# Fitting a helical minibinder to an archaeal adenosyltransferase

A phenylalanine stands out from one helix of the target, an archaeal cob(I)yrinic acid a,c-diamide adenosyltransferase, with small residues and charged side chains nearby. A 77-residue minibinder lays its first two helices across this site. All structures and binding outcomes here are computed, not measured.

Target sequence: MTKLPSIVTKTGDGGKTSLNFNERITKDDYLVEAYGSVDELGCFLGLARAEALGRIKDDIFLLQKELFILGAELATSLSNRGKLQRTVTKEMVDALEEKMISYDHPDILKDWAIPGKTRLSAALDIARASCRRAERGIVHLFFEDRFENKEILKYINRLSDFLWLMARWYEVTNGQE

Starting binder sequence: MNAVFRSIRLTAEQVIKELESGEESKEVQAALIKAVLSQAEAGMEFMKEEGIEMSEEEKKELERYIEMFEKRLEELQ

Structure prediction before any mutation:
């Protein structure tokens, strides 16, 4: 395999792409790269969901939907932020953290893990790697004053830990509650 | 343009490019298709829950992507 999917493209209207509410920027802007990485993360979660059953499948679906909220917020300029119906909230971060607790398990070896024991856990580990790359891009945007909502930073940081826990939980339980 | 549709389209276009390269095994191709179909499903459910509408052109384009991907997935399996 020579290339994993990239959700950032160079196609379209002569090197420009659209932000929400008809705003346009150049496609090589760090903003385009950052929300492209969030789109990619959503797809890696989709790969994991295709392998999942039961609670973990439903929880991944929720994460994919929340990433549309996060992605839309990143893709909306500061001047248009008031037009958003949904943003990343403290309540979303708190709910993510509470869900993480439900995936803790005494048999999880917190000191060391070998990725790739199952198809689902491997897909979740890939999604986690993608999540960590997305986080670096989002941090860069925050440093560049492209968004002000620190809950985005918290959410993406917590999500990488959650994906690790889901993968390990599945490996020790095989999806059995 | 609808931001959720834009996200789905960008991802679909990248997967189409990967499929056209011919460099991936059938198993990887199937995995890529499943990933983008799952993301599209999540996006459509999100739009429904939030009352976000797509234009008729966006709906038609999304339907074309889904039909193409579903057909290709059937051929790979």
């Amino acid at each position: 395999m020579t290339k994993l999917p990239s959700i950032v493209t160079k196609t379209g209207d002569g090197g420009k792409t659209s932000l929400n509410f008809n705003e346009r920027i150049t496609k090589d802007d760090y903003l385009v790269e950052a929300y492209g990485s969030v789109d990619e993360l959503g797809c890696f979660l989709g790969l994991a969901r295709a392998e999942a059953l039961g609670r973990i499948k439903d929880d991944i679906f929720l994460l994919q939907k929340e990433l549309f909220i996060l992605g839309a917020e990143l893709a909306t300029s500061l001047s248009n932020r008031g037009k958003l119906q949904r943003t990343v909230t403290k309540e979303m971060v708190d709910a993510l953290e509470e869900k993480m607790i439900s995936y803790d398990h005494p048999d999880i070896l917190k000191d060391w893990a070998i990725p790739g024991k199952t198809r689902l856990s491997a897909a979740l580990d890939i999604a986690r790697a993608s999540c960590r790359r997305a986080e670096r891009g989002i941090v860069h945007l925050f440093f560049e004053d492209r968004f002000e909502n620190k809950e985005i930073l918290k959410y993406i940081n917590r999500l990488s830990d959650f994906l690790w826990l889901m993968a390990r939980w599945y490996e020790v339980t095989n999806g059995q509650e | 343009m609808n931001a959720v549709f834009r996200s789905i389209r960008l991802t679909a276009e990248q997967v189409i490019k990967e499929l056209e390269s011919g460099e991936e095994s059938k198993e990887v191709q199937a995995a890529l298709i499943k990933a983008v179909l799952s993301q599209a499903e999540a996006g459509m459910e999100f739009m429904k829950e939030e009352g976000i509408e797509m234009s008729e052109e966006e709906k038609k384009e999304l339907e074309r992507y889904i039909e193409m991907f579903e057909k290709r997935l059937e051929e790979l399996q």

Each round mutates the binder and compares it with the baseline, the best design so far.

## Round 1

For predicted binding, changing serine 7 to valine and glutamine 14 to methionine is very harmful. In helix 1, Ser7 hydrogen-bonds to target Asp39 and touches Phe68, while Gln14 only grazes target Ile7. The variant has no reliable pose. Valine cannot donate that hydrogen bond, a plausible but unisolated cost.

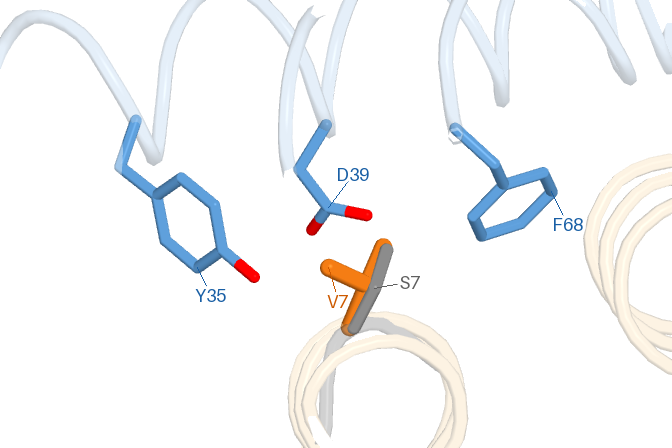
Serine 7 to valine near target Tyr35, Asp39 and Phe68, with the old side chain gray, the new one orange and target residues blue. Only one of the repeated predictions is pictured each time, with dashes for its possible hydrogen bonds; the discussion ignores those that don't recur across predictions.

## Round 2

With alanine 31 to leucine and glutamate 50 to proline, the modelled hold on the target is far looser. In helix 2, Ala31 brushes target Leu47 and Glu50 forms a salt bridge with Arg86. Proline removes that charge and may disrupt the helix, though the variant's placement is too uncertain to tell.

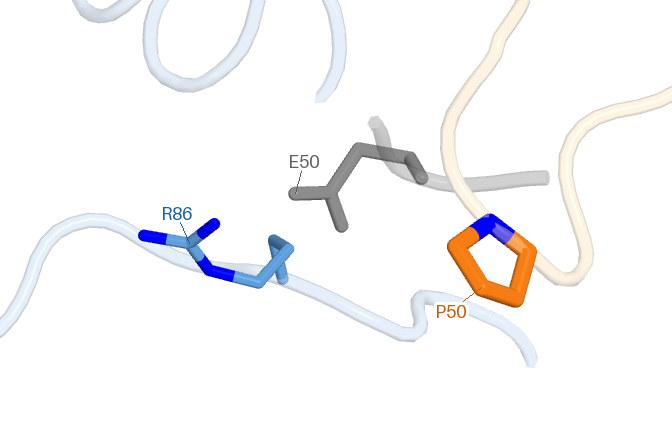
Glutamate 50 to proline beside target Arg86, with the variant overlaid on the earlier pose.

## Round 3

Under valine 4 to phenylalanine and glutamate 50 to valine, interaction is predicted to be strongly disfavoured. No dependable pose emerges. Val4 rests on target Phe68, where a ring might crowd, and Val50 has no charge to offer Arg86.

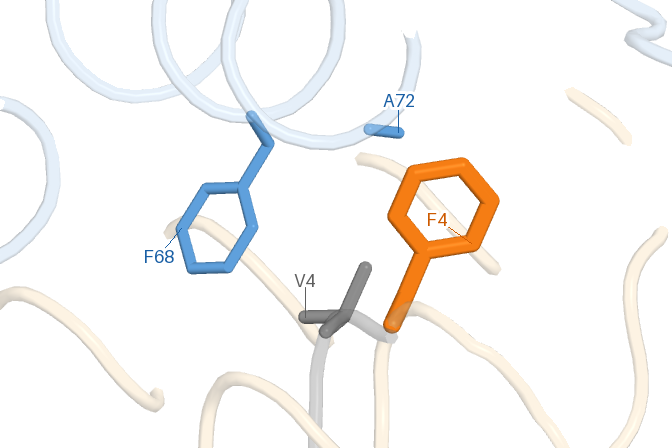
Valine 4 to phenylalanine near target Phe68 and Ala72.

## Round 4

With glutamine 14 to asparagine and glutamate 50 to glutamine, the binder is expected to bind less avidly. Asn14 loses a marginal touch on target Ile7, and Gln50 only skims Arg86. Binder Glu27 gains a salt bridge with target Arg119. Because glutamine keeps glutamate's shape, the missing charge is a likely cause.

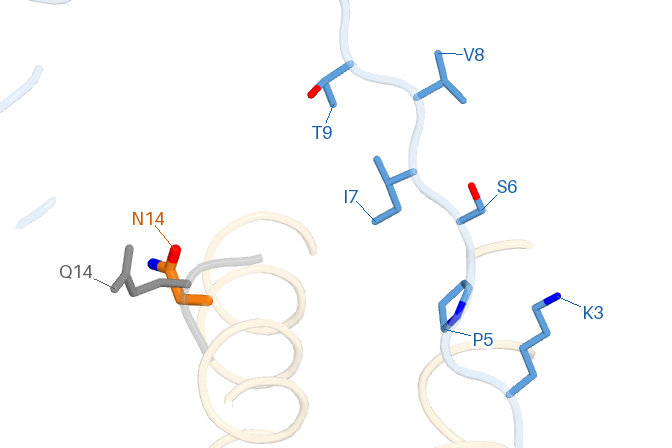
Glutamine 14 to asparagine near target Pro5, Ser6, Ile7 and Val8.

## Round 5

Per the model, binding after lysine 34 to leucine and glutamate 50 to asparagine moves sharply downward. The variant cannot be placed with confidence. Lys34, in helix 2, lies against target Ala50, and Asn50 is too short and neutral to replace the Arg86 salt bridge. Either mutation could contribute.

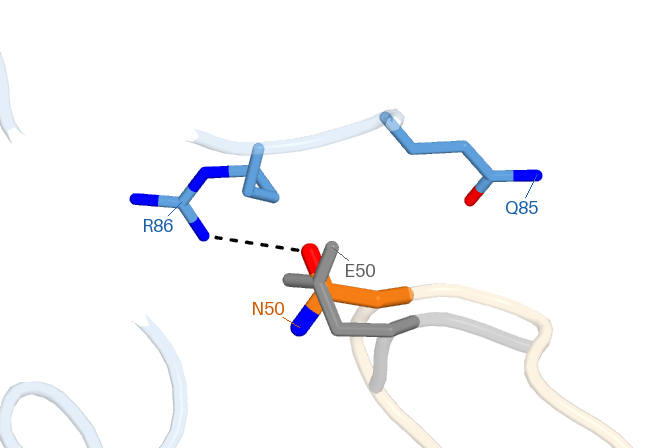
Glutamate 50 to asparagine near target Gln85 and Arg86.

## Round 6

Changing glutamine 39 to arginine and glutamate 41 to tyrosine does great harm to predicted binding, leaving the pose unresolved. In helix 2, Gln39 covers target Gly42, Cys43 and Phe68 and hydrogen-bonds to Gln64. Glu41 pairs with target Arg49 and leans on Phe61. The mutations probably put a charge on a largely nonpolar patch while removing a salt bridge.

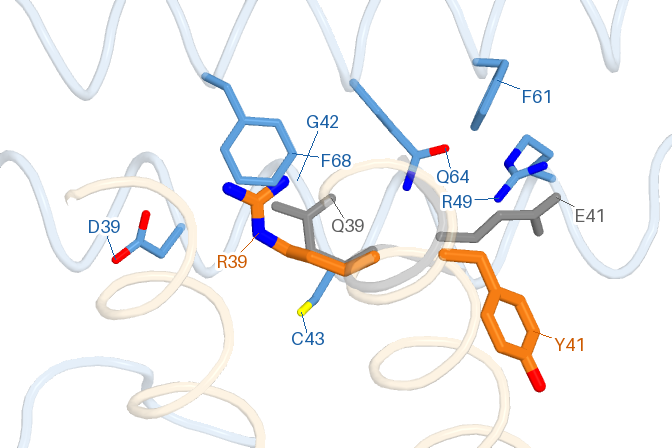
Glutamine 39 to arginine and glutamate 41 to tyrosine, overlaid on the earlier pose near target Cys43, Arg49, Phe61 and Phe68.

## Round 7

With glutamate 18 to isoleucine and phenylalanine 46 to aspartate, the computed hold is much looser, and no trustworthy pose is found. Glu18, in helix 1, makes no lasting contact. Phe46, in helix 2, sits against target Lys65, Phe68 and Ile69, so a carboxylate on this greasy surface is the likelier problem.

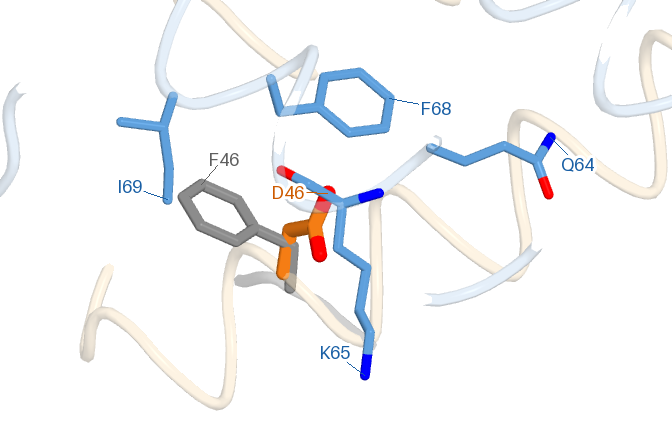
Phenylalanine 46 to aspartate, overlaid on the earlier pose near target Lys65, Phe68 and Ile69.

## Round 8

Under serine 7 to histidine and valine 28 to phenylalanine, modelled interaction is heavily disfavoured. His7 keeps the hydrogen bond to target Asp39 and the Phe68 contact, and reaches Tyr35. Position 28, in helix 2, has no steady contact before or after. Binder Phe46 loses its contact with Lys65, but the contacts hardly explain so large a drop.

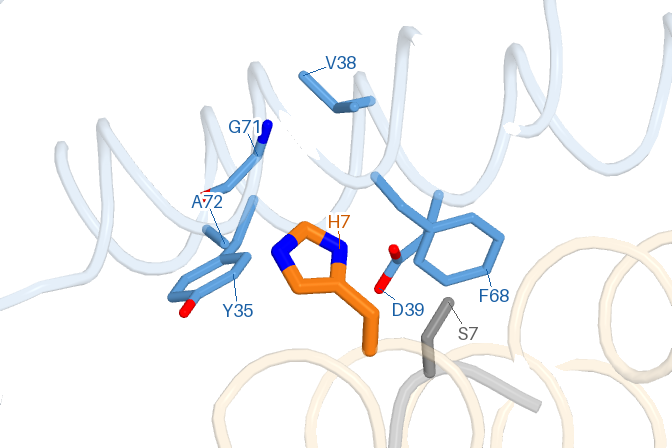
Serine 7 to histidine near target Tyr35, Asp39 and Phe68.

## Round 9

With methionine 1 to tyrosine and glutamine 39 to threonine, the binder is predicted to bind far less avidly. The terminal residue gives up a faint touch on target Asn22. Thr39 merely grazes Gly42, Cys43, Gln64 and Phe68, suggesting that it is too short to fill glutamine's space.

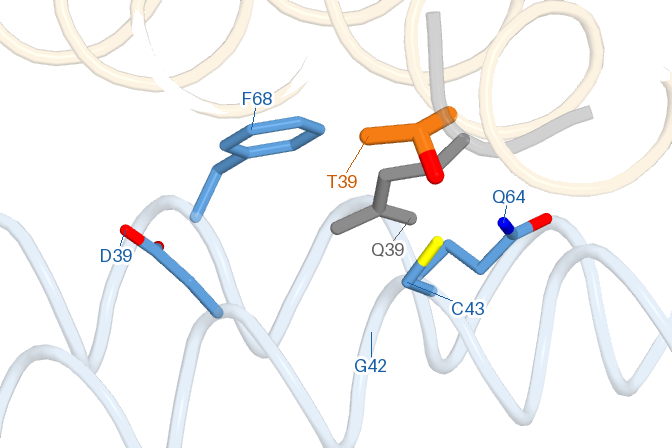
Glutamine 39 to threonine near target Gly42, Cys43, Gln64 and Phe68.

## Round 10

Computed binding after alanine 35 to aspartate and serine 38 to tyrosine falls steeply, with no convincing pose. In helix 2, Ala35 meets target Leu47, while Ser38 nestles against Gly46 and hydrogen-bonds to its backbone, Arg49 and Gln64. This close approach probably suits neither a buried charge nor a bulky ring.

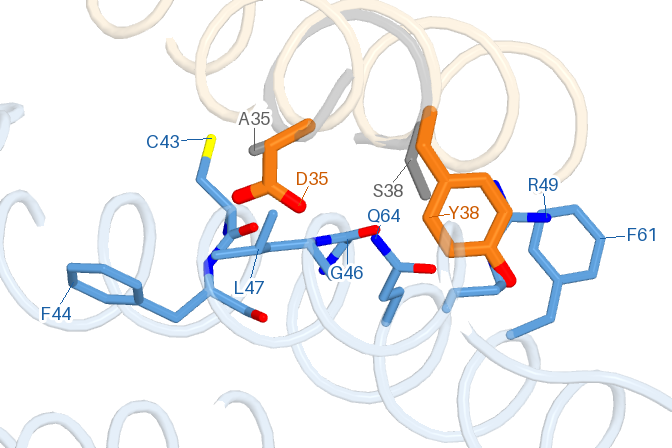
Alanine 35 to aspartate and serine 38 to tyrosine, overlaid on the earlier pose near target Gly46, Leu47, Arg49 and Gln64.

## Round 11

For predicted binding, arginine 6 to tryptophan with alanine 35 to methionine is severely harmful. In helix 1, Trp6 settles on target Tyr35, which Arg6 only brushed, and Met35 reaches Cys43 as well as Leu47. The pose shifts, and binder Ser7 gains a hydrogen bond to Tyr35. The added contacts do not explain the loss, though the extra bulk may displace the helices.

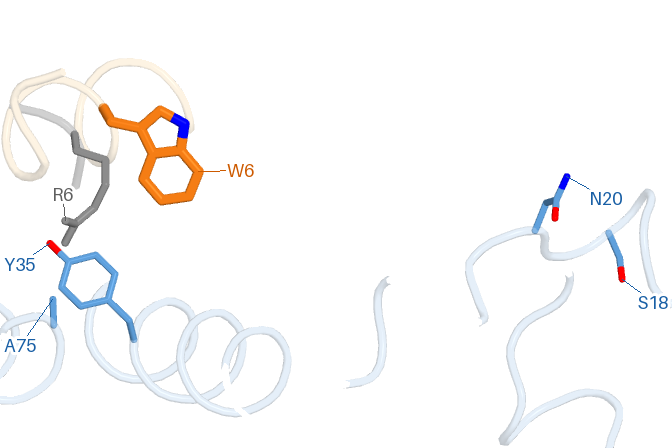
Arginine 6 to tryptophan near target Ser18, Tyr35 and Ala75.

## Round 12

With glutamate 13 to glutamine and glutamine 39 to phenylalanine, the predicted hold is firmer. Position 13, in helix 1, stays out of steady contact. The pose shifts, and Phe39 gives up the Gln64 hydrogen bond while covering target Asp39, Gly42, Cys43 and Phe68. A large neutral ring plausibly fills this patch better than glutamine, threonine or arginine, although it is not tested alone. Both mutations enter the baseline.

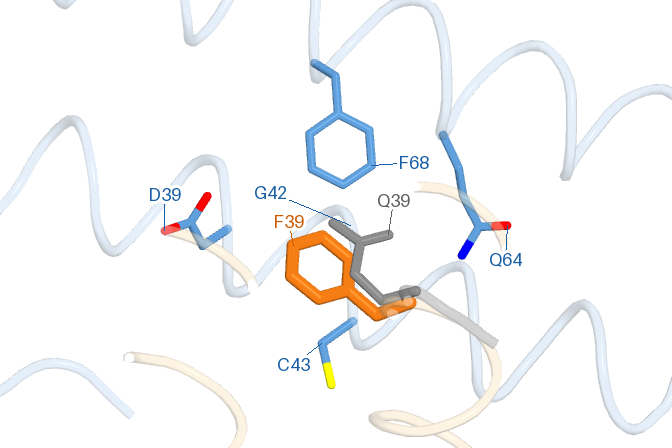
Glutamine 39 to phenylalanine near target Asp39, Gly42, Cys43 and Phe68.

## Round 13

Under valine 36 to isoleucine and phenylalanine 46 to leucine, modelled interaction is favoured. Position 36, in helix 2, still just skims target Cys43, and Leu46 retains Lys65, Phe68 and Ile69. Binder Ala3 now meets target Ala72, while Ser7 and Ile8 press on Phe68. The smaller hydrophobe may let helix 1 settle closer, though Ile36 could share the credit. Both are carried forward.

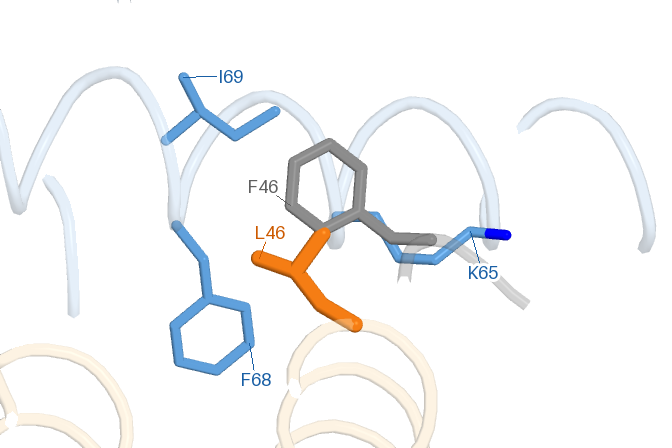
Phenylalanine 46 to leucine near target Lys65, Phe68 and Ile69.

## Round 14

With glutamate 20 to glutamine and glutamate 75 to aspartate, the binder is expected to bind about as before. Neither original residue holds a contact. Gln20, in helix 1, now touches target Leu4, and Asp75, in helix 3, hydrogen-bonds to Thr2. Contacts with this possibly flexible target terminus seem to add little, and the baseline stays.

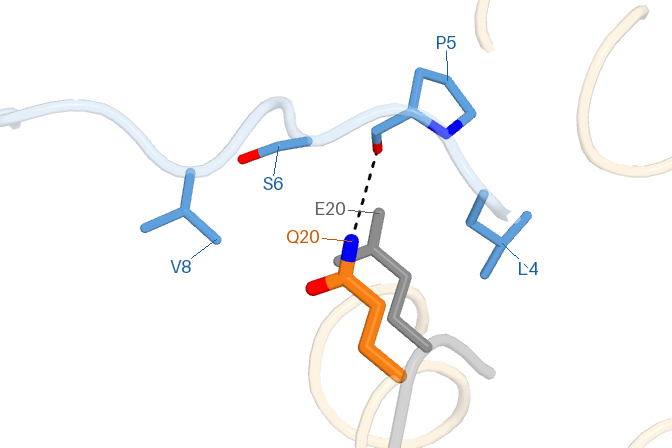
Glutamate 20 to glutamine near target Leu4, Pro5, Ser6 and Val8.

## Round 15

Per the model, binding after serine 7 to histidine and glutamate 41 to leucine drops far below the baseline. His7 keeps its hydrogen bond to target Asp39, adds one to the Gly71 backbone and touches Tyr35. Leu41 loses the Arg49 salt bridge and scarcely reaches Phe61, while binder Ser38 also lets go of Arg49. That broken polar network is a plausible cause, but histidine appears in an earlier large loss too.

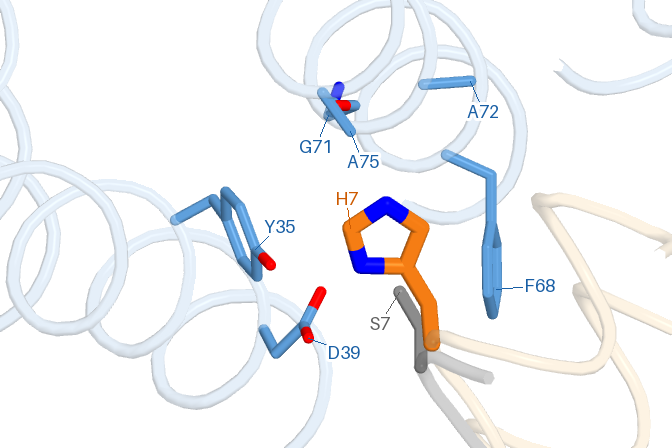
Serine 7 to histidine near target Tyr35, Asp39, Phe68 and Gly71.

## Round 16

For computed binding, leucine 46 to proline with glutamate 49 to threonine is very damaging. Pro46 keeps target Lys65 but loses Phe68 and Ile69, and may distort helix 2. Thr49 drops the salt bridge to Lys65. Binder Glu45 takes over that pairing, while Glu50 stops resting against Arg86. The lost hydrophobic cover probably matters.

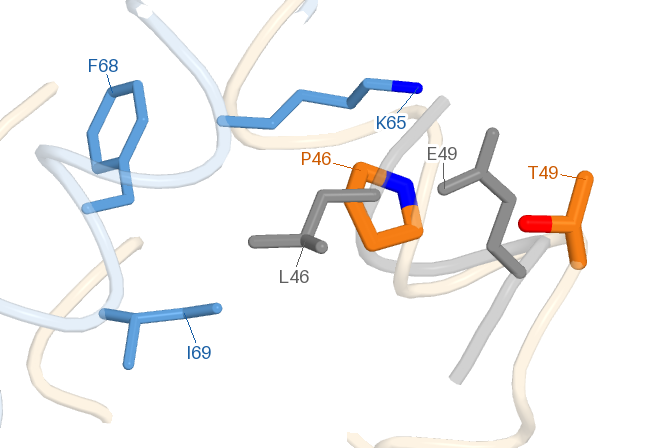
Leucine 46 to proline and glutamate 49 to threonine near target Lys65, Phe68 and Ile69.

## The final design and what the target wants

The best design is the round 13 baseline, carrying Gln13, Ile36, Phe39 and Leu46. Its predicted binding is far better than at the start, and its interface is modelled with confidence.

Final binder sequence: MNAVFRSIRLTAQQVIKELESGEESKEVQAALIKAILSFAEAGMELMKEEGIEMSEEEKKELERYIEMFEKRLEELQ

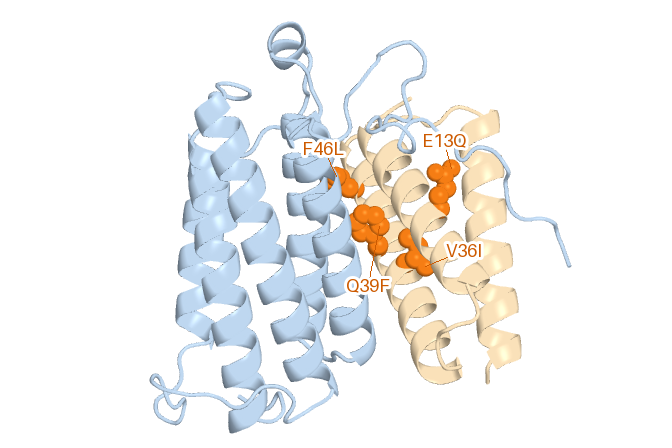
The final complex, with the target pale blue, the binder pale orange and side chains that differ from the start as orange spheres.

The predictions favour nonpolar cover around target Phe68, supplied by binder Val4, Ile8, an aromatic ring at 39 and leucine at 46. They favour small residues where the helices come close: Ser7 for target Asp39, Ala35 against Leu47, and Ser38 against Gly46. Around this core, binder glutamates 41, 49 and 50 pair with target Arg49, Lys65 and Arg86.

They disfavour designs that neutralise those glutamates, enlarge the small residues, put charge at 35, 39 or 46, shorten 39, or introduce proline into helix 2. Because mutations come in pairs, each preference remains an inference, and extra contacts alone do not ensure better predicted binding.